# Side-chain choices in a nanobody against Aquimarina dihydroorotase

Target sequence, listed as dihydroorotase from Aquimarina: MKKILIFALLSFFIAKGHGNTSNAQDPIEVGDILVIGKPSAQQYQHIHFPKTNFIIKKGGIPNYKSLIGERVIVTEVAQDKEGNRKITLKREDGRKFFNSISRVKINLEKALENKEVVLVR

Starting nanobody (VHH), 122 residues: QVQLVESGGGLVQPGGSLRLSCAASGFTLSNYLVGWYRQAPGKQRELVARFGESGRILYADSVKGRFTISGDNAKNTVYLQMNSLKPEDTAVYYCNALRSGSGDDGDFPDYWGQGTQVTVSS

Backbone model:
Amino acid sequence: MKKILIFALLSFFIAKGHGNTSNAQDPIEVGDILVIGKPSAQQYQHIHFPKTNFIIKKGGIPNYKSLIGERVIVTEVAQDKEGNRKITLKREDGRKFFNSISRVKINLEKALENKEVVLVR
Amino acid sequence: QVQLVESGGGLVQPGGSLRLSCAASGFTLSNYLVGWYRQAPGKQRELVARFGESGRILYADSVKGRFTISGDNAKNTVYLQMNSLKPEDTAVYYCNALRSGSGDDGDFPDYWGQGTQVTVSS
């Protein structure tokens, strides 16, 4: 049973002002928007998309570069013990990635550093 | 049994105002990150406004200063106040309840409403 306090509950009523500090990269929270950039190698290294075999088995098309420029929304932020942020993304419009999976994880710091994702200001 | 229902759409003249409502039944809306999206004919669905976890609100650039998202937990409802409406705001407006976390949609899906039409025309 998850804590309901996680938790959009309080977000409704404290959102009187836009709480954006306008620092380009500092706080990432659930609800923030990123844009998918180019893979930093022949394949994405820091966005953990499913493998081609999995996509095809689900009836999808593994057209990874078709996602360049597409908007995604943060659904979870977690930190590892070294302080690296692992975040979960879904497409902003609700469509599945490759018609196969709705959410993917990324290593936020490396994905930003290698321009595999870009923050929306 | 579980649903989001948008209301408050309609025909309005440029410069006019509308207030959209998104009421949830069968679940507690405040446990979700709620947002408004819109889709004009022939275009992809786009974000209009969305609550963030800390109370930060994201607005599309095209609506900043004109639209305001707000909520009422007691009524299990989220609102979109739309002022200074323009013909380019014409679209079907959808409410979305985004589930936080990393699980797939099968266990805890996001919810979408059926949409309400907003038409801005002289």
């Amino acid at each position: 049973m998850k804590k309901i306090l996680i938790f959009a509950l309080l977000s409704f009523f404290i959102a009187k002002g836009h709480g954006n500090t306008s620092n380009a990269q500092d706080p990432i929270e659930v609800g923030d928007i990123l844009v998918i950039g180019k893979p930093s190698a022949q394949q994405y290294q820091h966005i953990h998309f499913p493998k081609t075999n999995f996509i095809i088995k689900k009836g999808g098309i593994p057209n990874y570069k078709s996602l360049i420029g597409e908007r995604v929304i943060v659904t979870e932020v977690a930190q590892d013990k070294e302080g690296n942020r692992k975040i979960t993304l879904k497409r902003e419009d609700g469509r599945k990635f490759f018609n196969s999976i709705s959410r993917v994880k990324i290593n936020l710091e490396k994905a930003l550093e290698n321009k595999e994702v870009v923050l929306v200001r | 049994q579980v649903q989001l229902v948008e209301s408050g759409g309609g025909l309005v003249q440029p410069g006019g105002s509308l207030r959209l409502s998104c009421a949830a039944s069968g679940f507690t809306l405040s446990n979700y990150l709620v947002g408004w999206y819109r889709q004009a004919p022939g275009k992809q669905r786009e974000l209009v406004a969305r609550f963030g976890e800390s109370g930060r609100i994201l607005y599309a650039d095209s609506v900043k200063g004109r639209f305001t998202i707000s909520g009422d937990n007691a009524k299990n409802t989220v609102y979109l106040q739309m002022n200074s409406l323009k013909p380019e705001d014409t679209a079907v407006y959808y409410c979305n309840a985004l589930r936080s976390g990393s699980g797939d949609d099968g266990d805890f899906p996001d919810y979408w409403g059926q949409g309400t039409q907003v038409t801005v025309s002289s």

Numbering runs sequentially along each chain, without an antibody scheme. Of the binder's three recognition loops, CDR1 initially lies against target Phe12 and Val30. CDR2 meets the acidic stretch around target Glu29 and Asp32. CDR3 covers the strands bearing target Ile73, Thr75 and Lys90 and reaches the loop carrying target Arg103.

All structures and binding effects described here are computed predictions rather than measurements. Each trial alters the working design, meaning the best design so far.

## CDR2 and the surface around target Val30

What happens to predicted affinity when p.Arg56Thr is introduced into the binder? It falls. Binder Arg56 rests against target Glu29 and forms a salt bridge with Asp32. Threonine is short and uncharged, so losing that pairing is a plausible cause, although the variant cannot be placed reliably on the target.

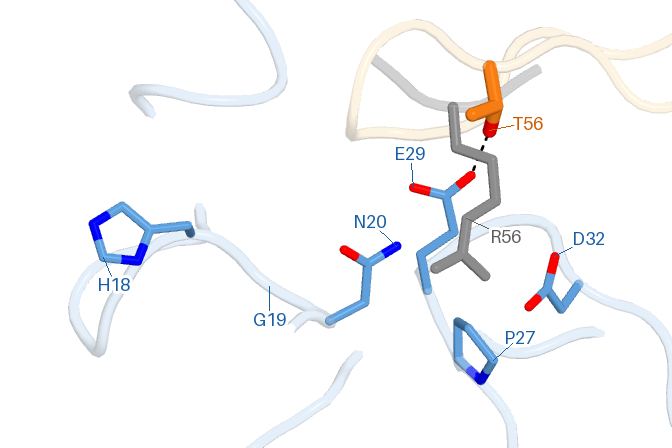
The p.Arg56Thr substitution, with the old side chain gray, the new one orange, and target residues including Glu29 and Asp32 blue. These views use one predicted model apiece and draw its polar contacts as dashes; the discussion ignores those that don't recur across predictions.

Does the p.Glu53Lys variant hold on to the target more tightly? Seemingly not; its modelled grip stays similar. Binder residue 53 keeps its main-chain hydrogen bond to target Val30, but loses its packing there and its bond to Glu29 as the pose shifts. CDR3 meanwhile gains hydrogen bonds to target Ser102. Bonding through the backbone may explain why charge reversal is tolerated. The glutamate stays.

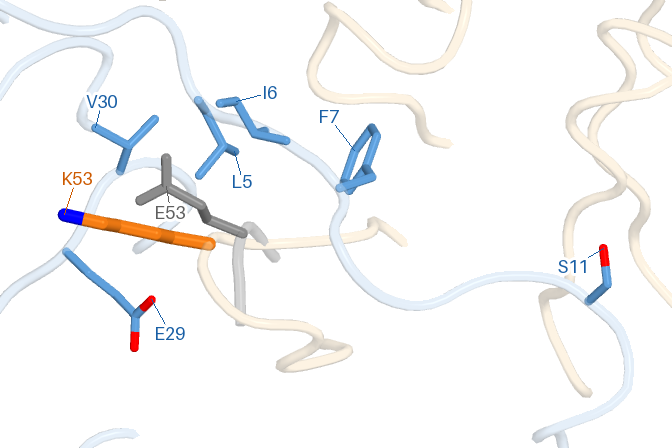
The p.Glu53Lys substitution, with target Ser11, Glu29 and Val30.

Is the p.Arg50Met variant worse at binding the target than the working design? Yes, it is predicted to be worse. Binder Arg50 lies against target Ile73. Methionine might seem a good partner for that hydrophobic residue, yet no dependable pose emerges, and this contact alone does not explain the loss.

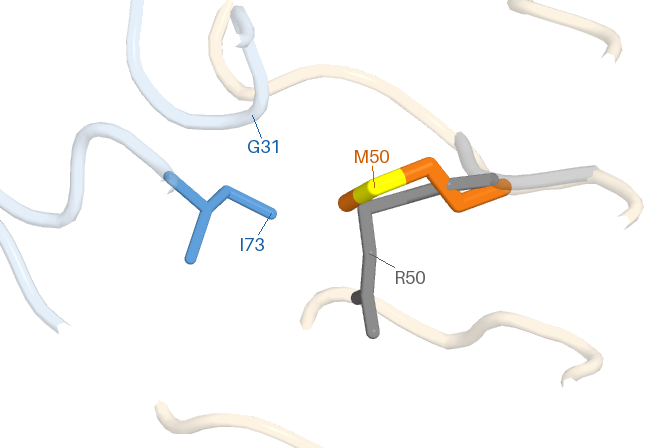
The p.Arg50Met variant laid onto the earlier pose, with target Gly31 and Ile73.

How does p.Phe51Met rate as a modification to predicted binding? Neutral, most likely. Neither side chain makes a lasting target contact. The pose moves, and binder Glu53 and Ser54 lose backbone hydrogen bonds to target Glu29 at no evident net cost. The substitution is not kept.

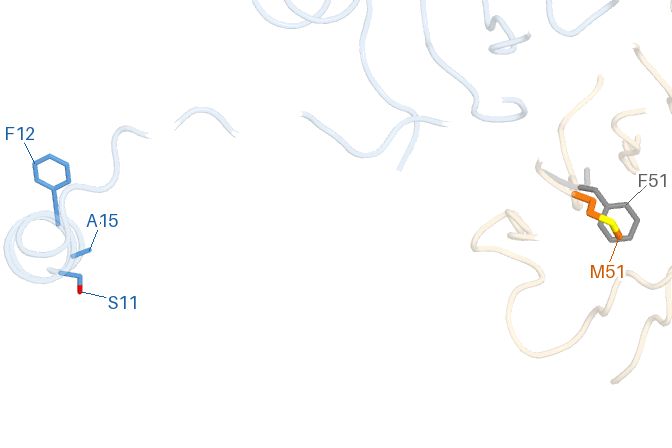
The p.Phe51Met substitution, with target Ser11, Phe12 and Ala15.

## CDR3 beside target Arg103

Is p.Arg99Tyr expected to be affinity-enhancing or affinity-reducing? It is expected to be reducing. Binder Arg99 hydrogen-bonds through its backbone to target Arg103, with the two positive charges close together. Tyrosine would remove that repulsion, but the variant has no trustworthy placement. The contacts leave the preference for arginine unexplained.

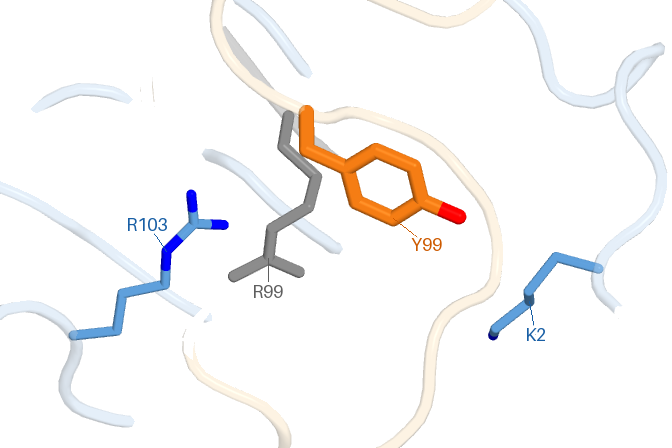
The p.Arg99Tyr variant laid onto the earlier pose, with target Lys2 and Arg103.

What is the binding consequence of p.Gly101Val? Reduced binding is predicted. Binder Gly101 uses its backbone to hydrogen-bond with target Thr75 and Arg103. A branched valine may crowd this close approach or restrict a bend that glycine allows, though the variant's pose is too uncertain to tell.

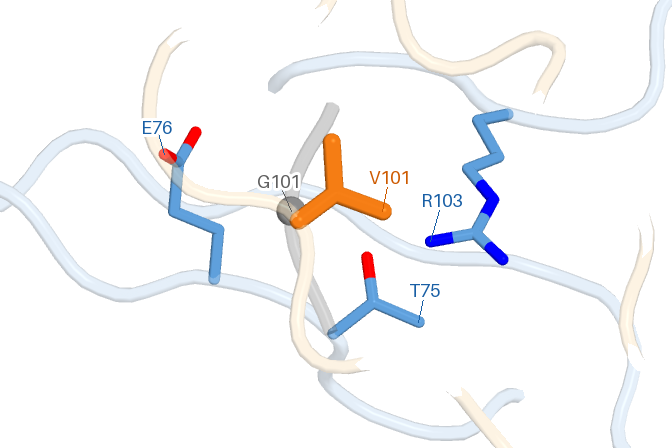
The p.Gly101Val variant laid onto the earlier pose, with target Thr75, Glu76 and Arg103.

## The target's Phe12 helix and Arg103 loop

What happens to computed affinity when the binder receives p.Phe51Asn? It holds steady. Binder Phe51 has no persistent target partner, and asparagine only grazes target Phe12 and Gly31 in a shifted pose. With methionine also tolerated, this CDR2 side chain appears to contribute little in the current design. Phenylalanine remains.

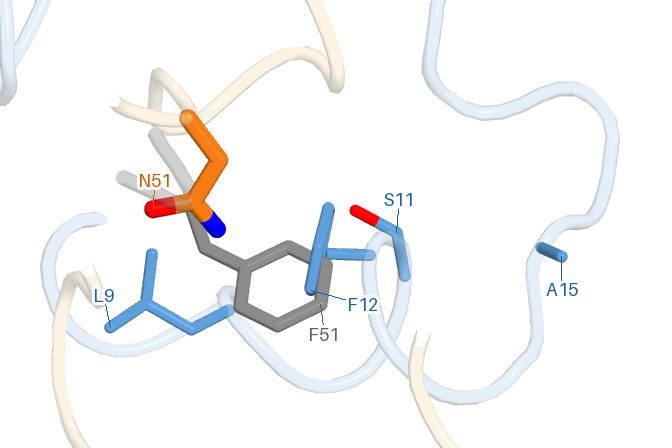
The p.Phe51Asn substitution, with target Leu9, Ser11, Phe12 and Ala15.

Does the p.Asp105Ser variant grip the target more tightly? Seemingly not; its predicted hold is similar. In CDR3, Asp105 hydrogen-bonds to target Ser102 and forms a salt bridge with Arg103, whereas serine merely brushes that loop. The pose shifts, and binder Arg99 also loses its bond to target Arg103. Easing the repulsion between those arginines may offset the losses. The working design is unchanged.

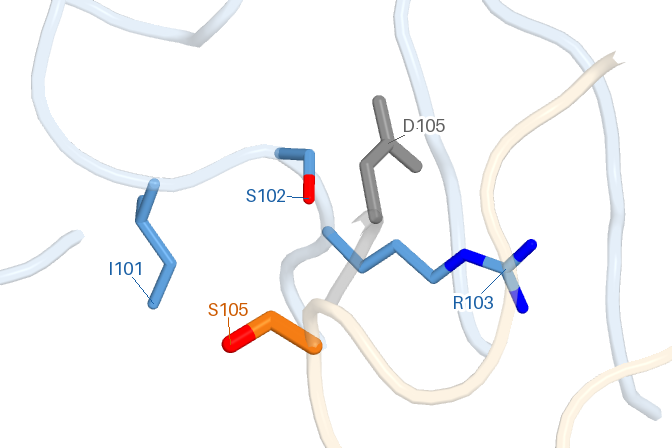
The p.Asp105Ser substitution, with the old binder laid onto the new pose beside target Ile101, Ser102 and Arg103.

Is the p.Leu29Trp/p.Ser100Phe variant worse at binding than the working design? No, it is predicted to be equivalent. In CDR1, residue 29 trades a faint touch on target Phe12 for packing against Leu5. In CDR3, Phe100 settles against target Val30 and Thr75, which serine only skims. As the binder shifts, it gains a hydrogen bond to target Lys90 but loses others to Thr75, Glu76 and Arg103. Gains and losses may cancel, and neither substitution is kept.

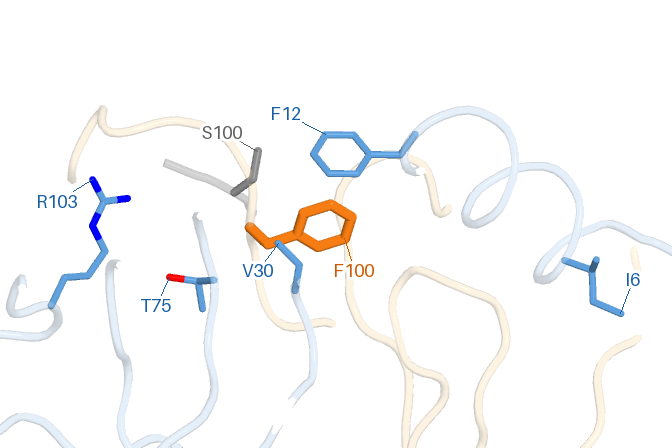
The p.Ser100Phe substitution, with target Val30, Thr75 and Arg103.

How does p.Ser30Thr rate as a change to modelled binding? Neutral, most likely. Ser30 in CDR1 sits against target Phe12, while threonine finds no stable contact in the altered pose. That packing therefore looks dispensable. The starting sequence is still the working design.

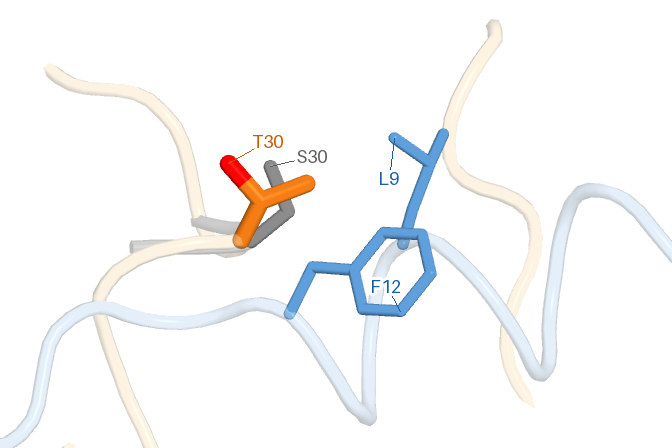
The p.Ser30Thr substitution, with target Leu9 and Phe12.

## CDR2 at the acidic stretch

Is p.Gly52Lys expected to enhance or reduce affinity? It is expected to enhance it greatly. Binder Gly52 scarcely reaches target Glu29 and Val30. Lysine forms salt bridges with target Glu29 and Asp32, lies along both and Gly31, and hydrogen-bonds to Ser22. A long, positive side chain seems well matched to this acidic patch, despite nearby target Arg121.

The pose also adjusts: binder Arg56 leaves target Glu29 and Asp32 to pair with Asp26, and framework Tyr37 gains a hydrogen bond to target Glu92. The substitution enters the working design.

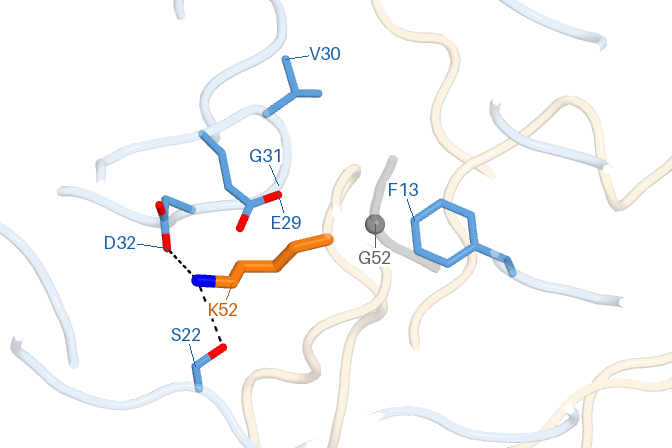
The p.Gly52Lys substitution, with target Ser22, Glu29, Gly31 and Asp32.

## The loops across the target's helix and strands

What does p.Ser30Arg/p.Ser102Gly do to binding? Predicted binding is essentially unaltered. Binder residue 30 makes only glancing contact around target Leu10, whether serine or arginine. At binder position 102, glycine gives up a hydrogen bond to target Glu76, while binder Ser100 gains packing against target Val30. Neither replaced serine appears essential, and the pair is not carried forward.

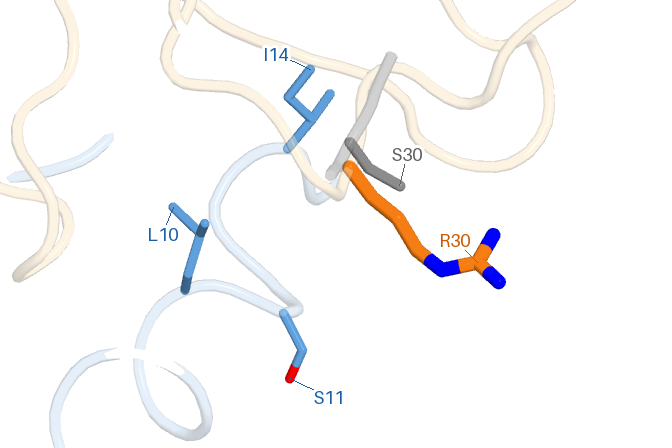
The p.Ser30Arg substitution, with target Leu10, Ser11 and Ile14.

What happens to predicted affinity when p.Leu98Ile is introduced? It rises. In the working design, CDR3 residue Leu98 rests on target Ile73, and isoleucine reaches Lys90 as well. Branching nearer the backbone may fit better against these hydrocarbon surfaces. Binder Asp104 and Asp105 also gain hydrogen bonds to target Ser102, although framework Trp112 loses its packing against target Asp93. Isoleucine is adopted.

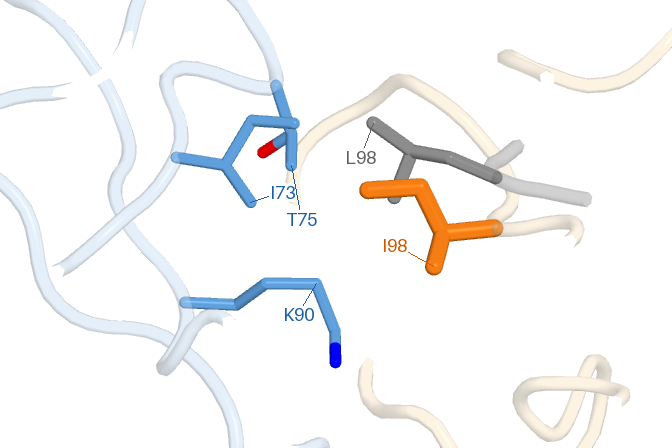
The p.Leu98Ile substitution, with target Ile73, Thr75 and Lys90.

Does p.Glu53Lys tighten the hold now that binder Lys52 and Ile98 are present? Seemingly not; the computed grip stays similar. Lysine preserves the backbone bonds to target Glu29 and Val30 and the packing against Val30, adding contact with Leu10. This again suggests that the backbone matters more than the charge at this CDR2 position. Glutamate is retained.

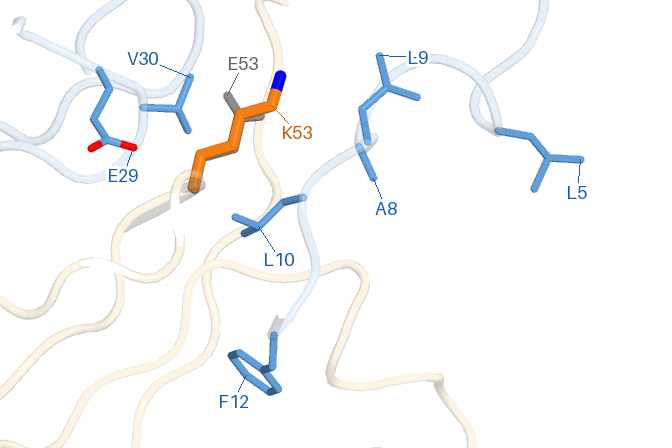
The p.Glu53Lys substitution, with target Leu10, Glu29 and Val30.

Is the p.Ile98Phe/p.Phe108Tyr variant worse at binding than the working design? No, it is predicted to be better. Binder Phe98 adds target Thr75 to the contacts with Ile73 and Lys90, perhaps because its ring covers more of the strands. Also in CDR3, Tyr108 lightly touches target Arg103, where phenylalanine has no regular partner.

Elsewhere, binder Trp112 packs and hydrogen-bonds at target Asp93, and binder Asp110 meets target Gly94. CDR3 loses a salt bridge to target Lys90 and hydrogen bonds to target Ser102 and Arg103. Both substitutions are kept, and since they arrive together, neither can be credited alone.

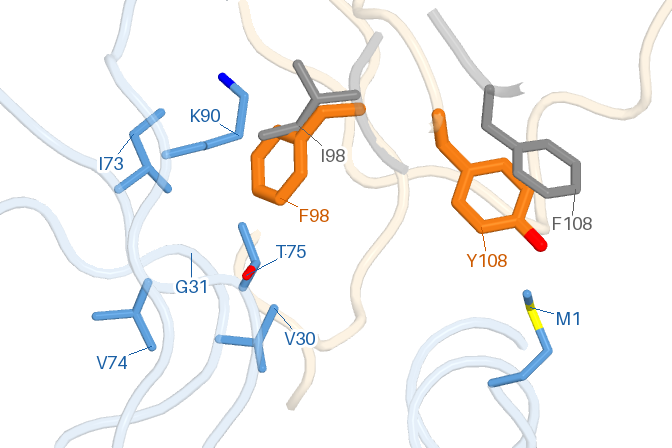
The p.Ile98Phe/p.Phe108Tyr substitutions, with target residues including Ile73, Thr75 and Lys90.

## The whole interface

The best design overall carries p.Gly52Lys/p.Leu98Phe/p.Phe108Tyr and is predicted to bind far better than the start, with a confidently modelled interface.

Final sequence: QVQLVESGGGLVQPGGSLRLSCAASGFTLSNYLVGWYRQAPGKQRELVARFKESGRILYADSVKGRFTISGDNAKNTVYLQMNSLKPEDTAVYYCNAFRSGSGDDGDYPDYWGQGTQVTVSS

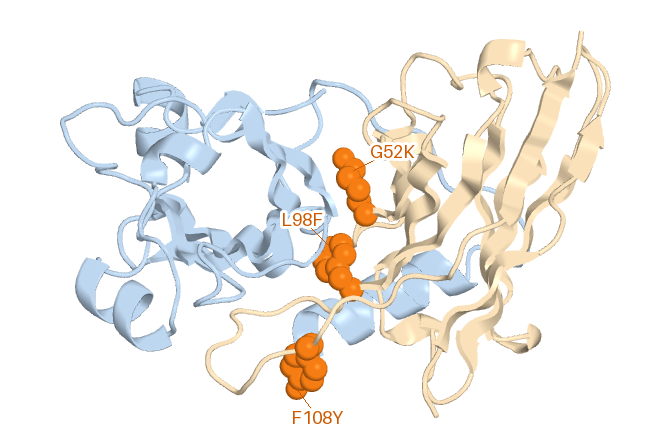
The whole final complex, with the target pale blue, the binder pale orange, and side chains that differ from the start as orange spheres.

The predictions favor long, positive CDR2 side chains facing the target's acidic residues: above all binder Lys52 against target Glu29 and Asp32, alongside binder Arg56 against target Asp26. Backbone bonds from binder Glu53, Ser54 and Ile57 support this region, and a further positive charge at position 53 brings no predicted gain.

In CDR3, they favor a hydrophobic residue at position 98 over target Ile73, Thr75 and Lys90. Isoleucine improves on leucine, and phenylalanine paired with binder Tyr108 does best. Binder Asp110 pairs with target Lys90, while framework Tyr37 and Trp112 engage target Glu92 and Asp93.

The predictions also favor keeping binder Arg50, Arg56, Arg99 and Gly101, and avoiding methionine, threonine, tyrosine and valine there, respectively, the only replacements tried. The substitutions tried at binder positions 29, 30, 51, 100, 102 and 105, some only in pairs, leave expected binding about the same.